The target is a PaaI family thioesterase from unclassified Methanomassiliicoccales. The site is a surface of strands and adjoining loops, rich in charged residues, and the binder is an antibody Fv.

Target sequence: MCVWESFLPKDVCERLRRIMDVQFVVDLGIETRSITEEGEVRCVMNAGDKINAMGGAHGGAIFALADQAFAIASNLGKEPQVALVASINYIRPGKGMLEAVARRTSDTRRTSLYEVRVFDDGELVAVFQGTGYKINGVKSEPLAIGQL

Starting design: VH: EVQLQESGPSLVKPSQTLSLTCSVTGDSNNEVAWSWIRKFPGNKLEYMGYIEYDGRTYYHPSLKSRISITRDTSKNQYYLQLNSVTTEDTATYYCARYEGTYWGQGTSVTVSS VL: DIVLTQSPATLSVTPGDSVSLSCRASQSISKFLHWYQQKSHESPRLLIKYASMLESGIPSRFSGSGSGTDFTLSINSVETEDFGMYFCQQIITDARTFGGGTKLEIK

All structures and binding outcomes here are computed, and none was measured in an experiment. HC and LC mark the binder's heavy and light chains, each numbered sequentially rather than by an antibody scheme. Each candidate is compared with the working design, the best so far.

## Candidate 1

Problem: LC Tyr50 rests against target Met97, while LC Ile92 grazes target Arg33 and Ser34. What follows from LC Tyr50Val with LC Ile92Phe?

Solution: Predicted binding is greatly reduced, and no reliable pose emerges. Valine may be too short to reach Met97, or phenylalanine may fit poorly.

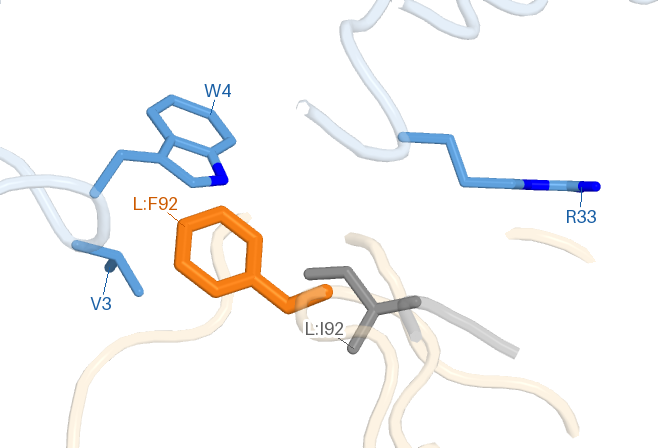
LC Ile92Phe, with the old side chain gray, the new one orange, and target Val3, Trp4 and Arg33 blue. In every panel, a dashed line is a polar contact in that particular model; the text goes by what most predictions agree on, which may be fewer bonds.

## Candidate 2

Problem: HC Tyr98 lies against target Arg33, and LC Asp94 sits near the like-charged target Glu40. How do HC Tyr98Lys and LC Asp94Gln fare?

Solution: The predicted effect is negative. Glutamine only brushes target Thr36 and Glu40, while lysine approaches target Arg42, probably exchanging aromatic packing for repulsion.

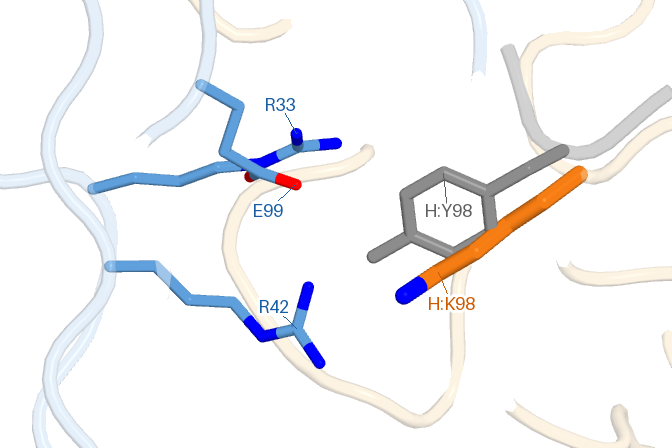
HC Tyr98Lys with target Arg33, Arg42 and Glu99.

## Candidate 3

Problem: HC Asn29 hydrogen-bonds to target Glu123, and HC Tyr50 skims target Arg42. What do HC Asn29Leu and HC Tyr50Phe do?

Solution: They are predicted to weaken binding. Neither new residue keeps a steady contact, and HC Val32 loses its packing against Glu123. Removing polar groups beside charged partners is a plausible cause.

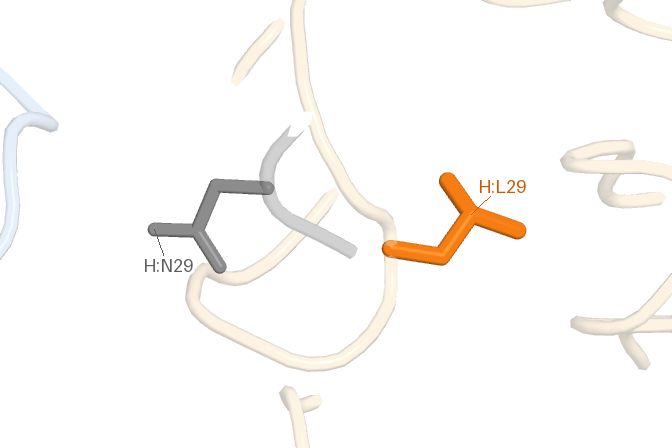
HC Asn29Leu, with the old binder overlaid on the new pose and no target residue near enough to draw.

## Candidate 4

Problem: HC Arg97 forms a salt bridge with target Asp121 and hydrogen-bonds to its backbone, while LC Arg96 sits near the positive target Arg33. What about HC Arg97Asp with LC Arg96Tyr?

Solution: This candidate is far inferior by the score. The pose changes, with tyrosine hydrogen-bonding to target Lys78 and aspartate finding no lasting partner. An acid probably cannot stay beside Asp121.

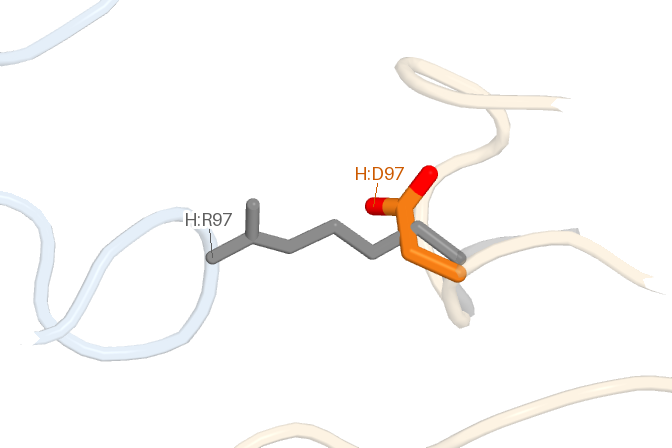
HC Arg97Asp, with the old binder overlaid on the new pose and no target residue within drawing range.

## Candidate 5

Problem: LC Phe32 packs against target Thr32, Arg33 and Val44, while LC Ile92 hardly reaches the target. How do LC Phe32Tyr and LC Ile92Tyr compare?

Solution: They are predicted to destabilize the complex severely. No trustworthy pose is available to explain why, though the added hydroxyl or the new ring may crowd the Arg33 region.

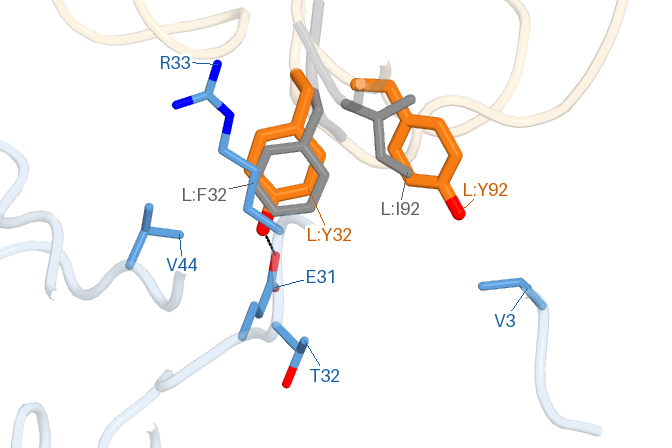
LC Phe32Tyr and LC Ile92Tyr with target Thr32, Arg33 and Val44.

## Candidate 6

Problem: HC Val32 leans on target Gly122 and Glu123, next to where HC Arg97 holds target Asp121. What happens with HC Val32Ser and HC Arg97Leu?

Solution: Predicted binding is sharply reduced. Serine just grazes Gly122, as leucine does Asp121. This acidic loop probably needs a positive partner, although lost valine packing may contribute.

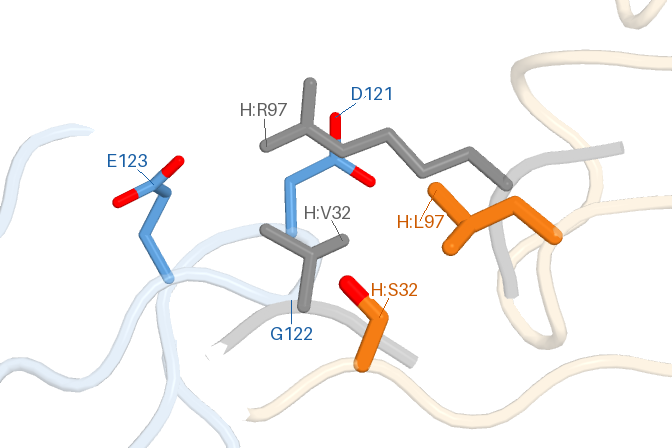
HC Val32Ser and HC Arg97Leu with target Asp121, Gly122 and Glu123.

## Candidate 7

Problem: HC Glu31 forms a salt bridge with target Arg92 and touches target Leu124. HC Arg56 pairs with target Glu40 and lies against target Arg103. What comes of HC Glu31Leu with HC Arg56Tyr?

Solution: The predicted effect is strongly negative, and the binder cannot be placed confidently. Lost charge pairing may matter, but neither mutation can be blamed individually.

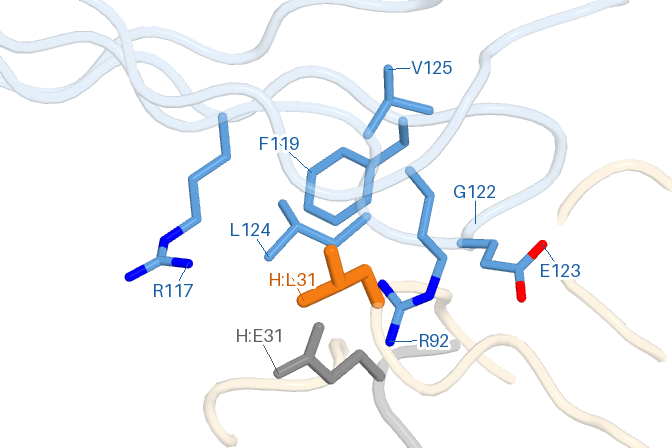
HC Glu31Leu overlaid on the earlier pose, with target Arg92, Glu123 and Leu124.

## Candidate 8

Problem: HC Tyr53 rests on target Arg117 and Phe119, and the LC Ile91 backbone hydrogen-bonds to target Arg33. What is the effect of HC Tyr53Arg with LC Ile91Gln?

Solution: The pair is predicted to weaken binding greatly, leaving the pose uncertain. One possible reason is repulsion between the new arginine and target Arg103 and Arg117.

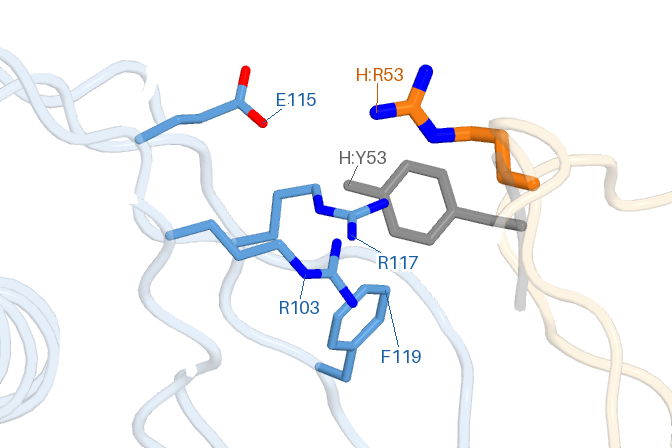
HC Tyr53Arg with target Arg103, Glu115, Arg117 and Phe119.

## Candidate 9

Problem: HC Asp54 makes a salt bridge to target Arg103, and HC Tyr50 lightly touches target Arg42. How does HC Asp54Tyr fare alongside HC Tyr50Phe?

Solution: Predicted binding is reduced. The new tyrosine hydrogen-bonds to target Glu40 and lies against Arg103, but phenylalanine has no steady contact, and HC Val32 and HC Arg56 lose packing. The gains apparently fail to offset these losses and the missing salt bridge.

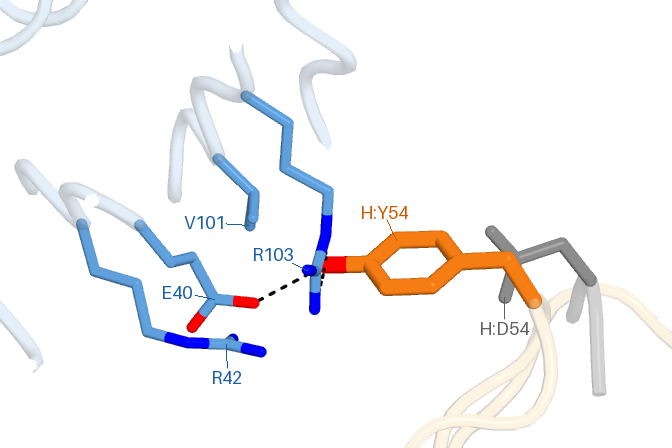
HC Asp54Tyr with target Glu40, Arg42 and Arg103.

## Candidate 10

Problem: HC Glu99 pairs with target Arg33 but lies near target Glu99. LC Phe32 covers target Thr32, Arg33 and Val44. What do HC Glu99Thr and LC Phe32Arg bring?

Solution: The result is far inferior by the score, with no dependable pose. Removing an acid and replacing a ring with a positive charge probably makes the binder a poor match for Arg33.

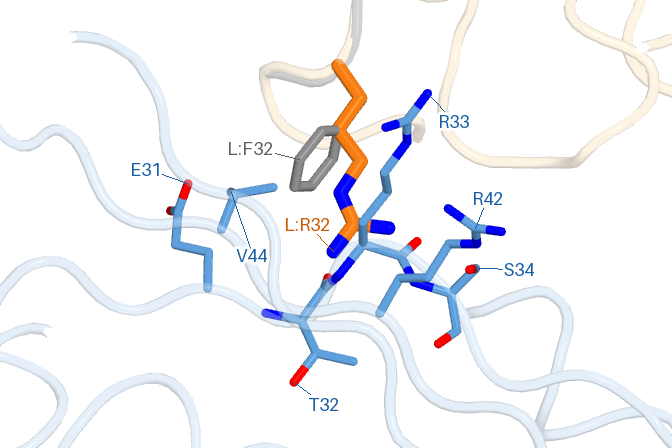
LC Phe32Arg overlaid on the earlier pose, with target Thr32, Arg33 and Val44.

## Candidate 11

Problem: LC Lys31 forms a salt bridge with target Glu31, while LC Arg96 is close to the like-charged target Arg33. What results from LC Lys31Tyr and LC Arg96Asp?

Solution: They are predicted to destabilize the complex. Tyrosine packs against target Glu31 and Val44, and LC Ile2 meets target Val3, but aspartate finds no steady partner and HC Arg97 loses packing with target Asp121. The lost salt bridge may outweigh the new packing.

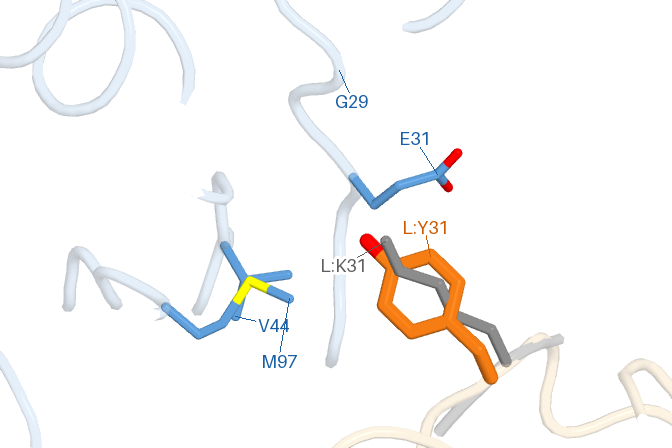
LC Lys31Tyr with target Glu31, Val44 and Met97.

## Candidate 12

Problem: HC Thr101 touches and hydrogen-bonds to target Asp121, while LC Ile92 grazes target Arg33 and Ser34. What follows from HC Thr101Ser with LC Ile92Lys?

Solution: Predicted binding is improved, and this candidate replaces the starting sequence as the working design. Serine keeps the hydrogen bond, while LC Lys92 hydrogen-bonds with Arg33 through each residue's backbone. HC Glu31 and HC Ala33 also gain backbone-to-backbone bonds with target Leu124 and Gly122, respectively. Closer backbone pairing may explain the gain, though neither mutation is tested alone.

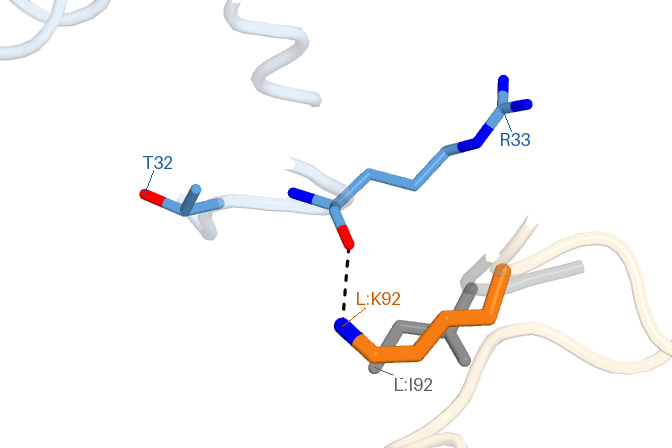
LC Ile92Lys with target Thr32 and Arg33.

## Candidate 13

Problem: HC Val32 touches target Glu123, and LC Asp94, still near target Glu40, now pairs with target Arg33. How do HC Val32Arg and LC Asp94Ser fare?

Solution: Predicted binding is essentially unchanged, so the working design stays. Arginine forms a salt bridge with Glu123 and bonds to the backbones of target Asp120 and Asp121. However, serine lets go of Arg33, as does a hydrogen bond from HC Tyr98, and HC Arg97 loses its own bridge to Glu123. Gains and losses seem to cancel.

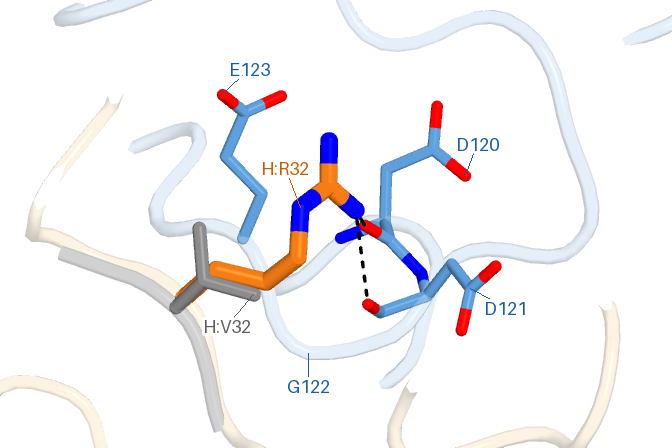
HC Val32Arg with target Asp120, Asp121, Gly122 and Glu123.

## Candidate 14

Problem: LC Phe32 sits on target Thr32, Arg33 and Val44, and LC Thr93 brushes Arg33. What happens with LC Phe32Trp and LC Thr93Trp?

Solution: The predicted effect is large and negative. LC Trp32 trades target Thr32 for target Glu31, and LC Trp93 meets target Ser34. Arg33 gains a salt bridge with HC Glu99 but loses its bonds to LC Asp94 and HC Tyr98, suggesting that the bulky rings disturb its surroundings.

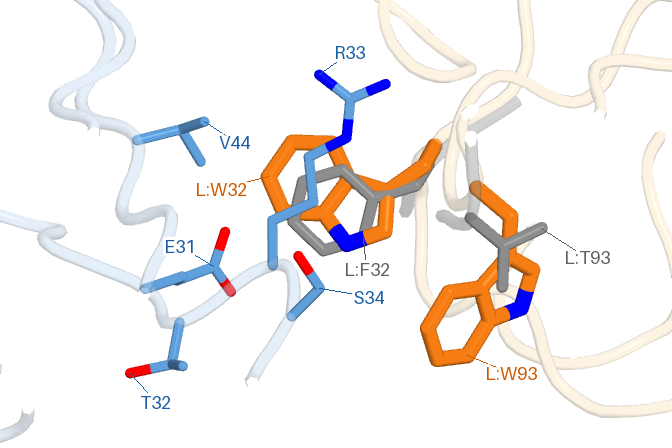
LC Phe32Trp and LC Thr93Trp with target Glu31, Arg33, Ser34 and Val44.

## Candidate 15

Problem: HC Glu31 packs against target Arg92 and Leu124, with a salt bridge to the former and a backbone bond to the latter. LC Thr93 skims target Arg33. What do HC Glu31Leu and LC Thr93Ser do?

Solution: They are predicted to strengthen binding, and both are kept. Leucine retains the Arg92 packing and the backbone bond, the serine backbone bonds to Arg33, and HC Tyr98 reaches target Asp121, although HC Asn29 and HC Glu52 lose some contacts. The Arg92 salt bridge appears dispensable here, so candidate 7 may have suffered from HC Arg56Tyr or from its different background.

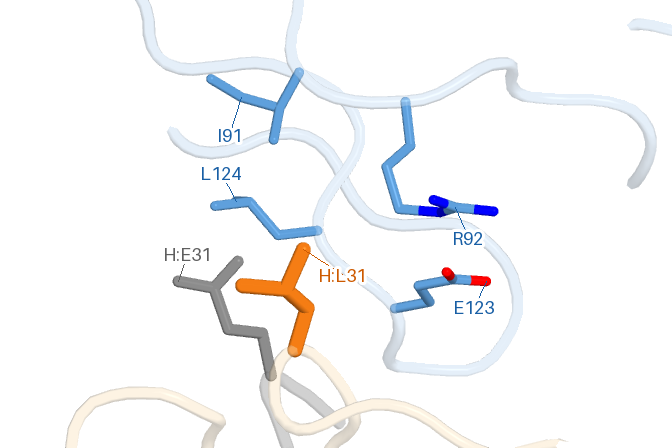
HC Glu31Leu with target Ile91, Arg92, Glu123 and Leu124.

## What the target wants

The best design is candidate 15, far superior to the start by the score and with a confidently predicted interface. It carries HC Glu31Leu, HC Thr101Ser, LC Ile92Lys and LC Thr93Ser.

Final design: VH: EVQLQESGPSLVKPSQTLSLTCSVTGDSNNLVAWSWIRKFPGNKLEYMGYIEYDGRTYYHPSLKSRISITRDTSKNQYYLQLNSVTTEDTATYYCARYEGSYWGQGTSVTVSS VL: DIVLTQSPATLSVTPGDSVSLSCRASQSISKFLHWYQQKSHESPRLLIKYASMLESGIPSRFSGSGSGTDFTLSINSVETEDFGMYFCQQIKSDARTFGGGTKLEIK

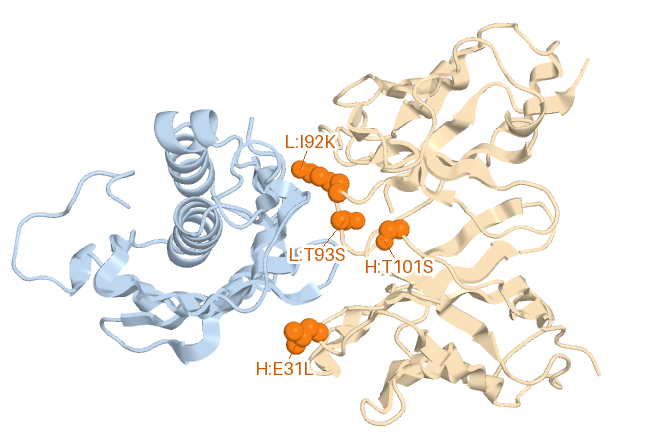
The final complex, with the target pale blue, the binder pale orange and mutated side chains as orange spheres.

Because mutations come in pairs, preferences at single positions are inferences. The predictions favor a positive HC Arg97 and a small hydroxyl at HC 101 beside target Asp121, with backbone pairing from HC 31 and HC 33 to target Leu124 and Gly122. Around target Arg33, they favor phenylalanine at LC 32 and backbone hydrogen bonds from LC 91 to 93, with lysine at 92 and serine at 93.

Near target Arg42, Arg103 and Arg117, the predictions favor keeping tyrosines at HC 50, 53 and 98 and an acid at HC 54, while HC Arg56 and LC Lys31 pair with target acids. They disfavor new positive charges at HC 53, HC 98 or LC 32, aromatic bulk at LC 92 or 93, a larger ring at LC 32, and the loss of HC Arg97.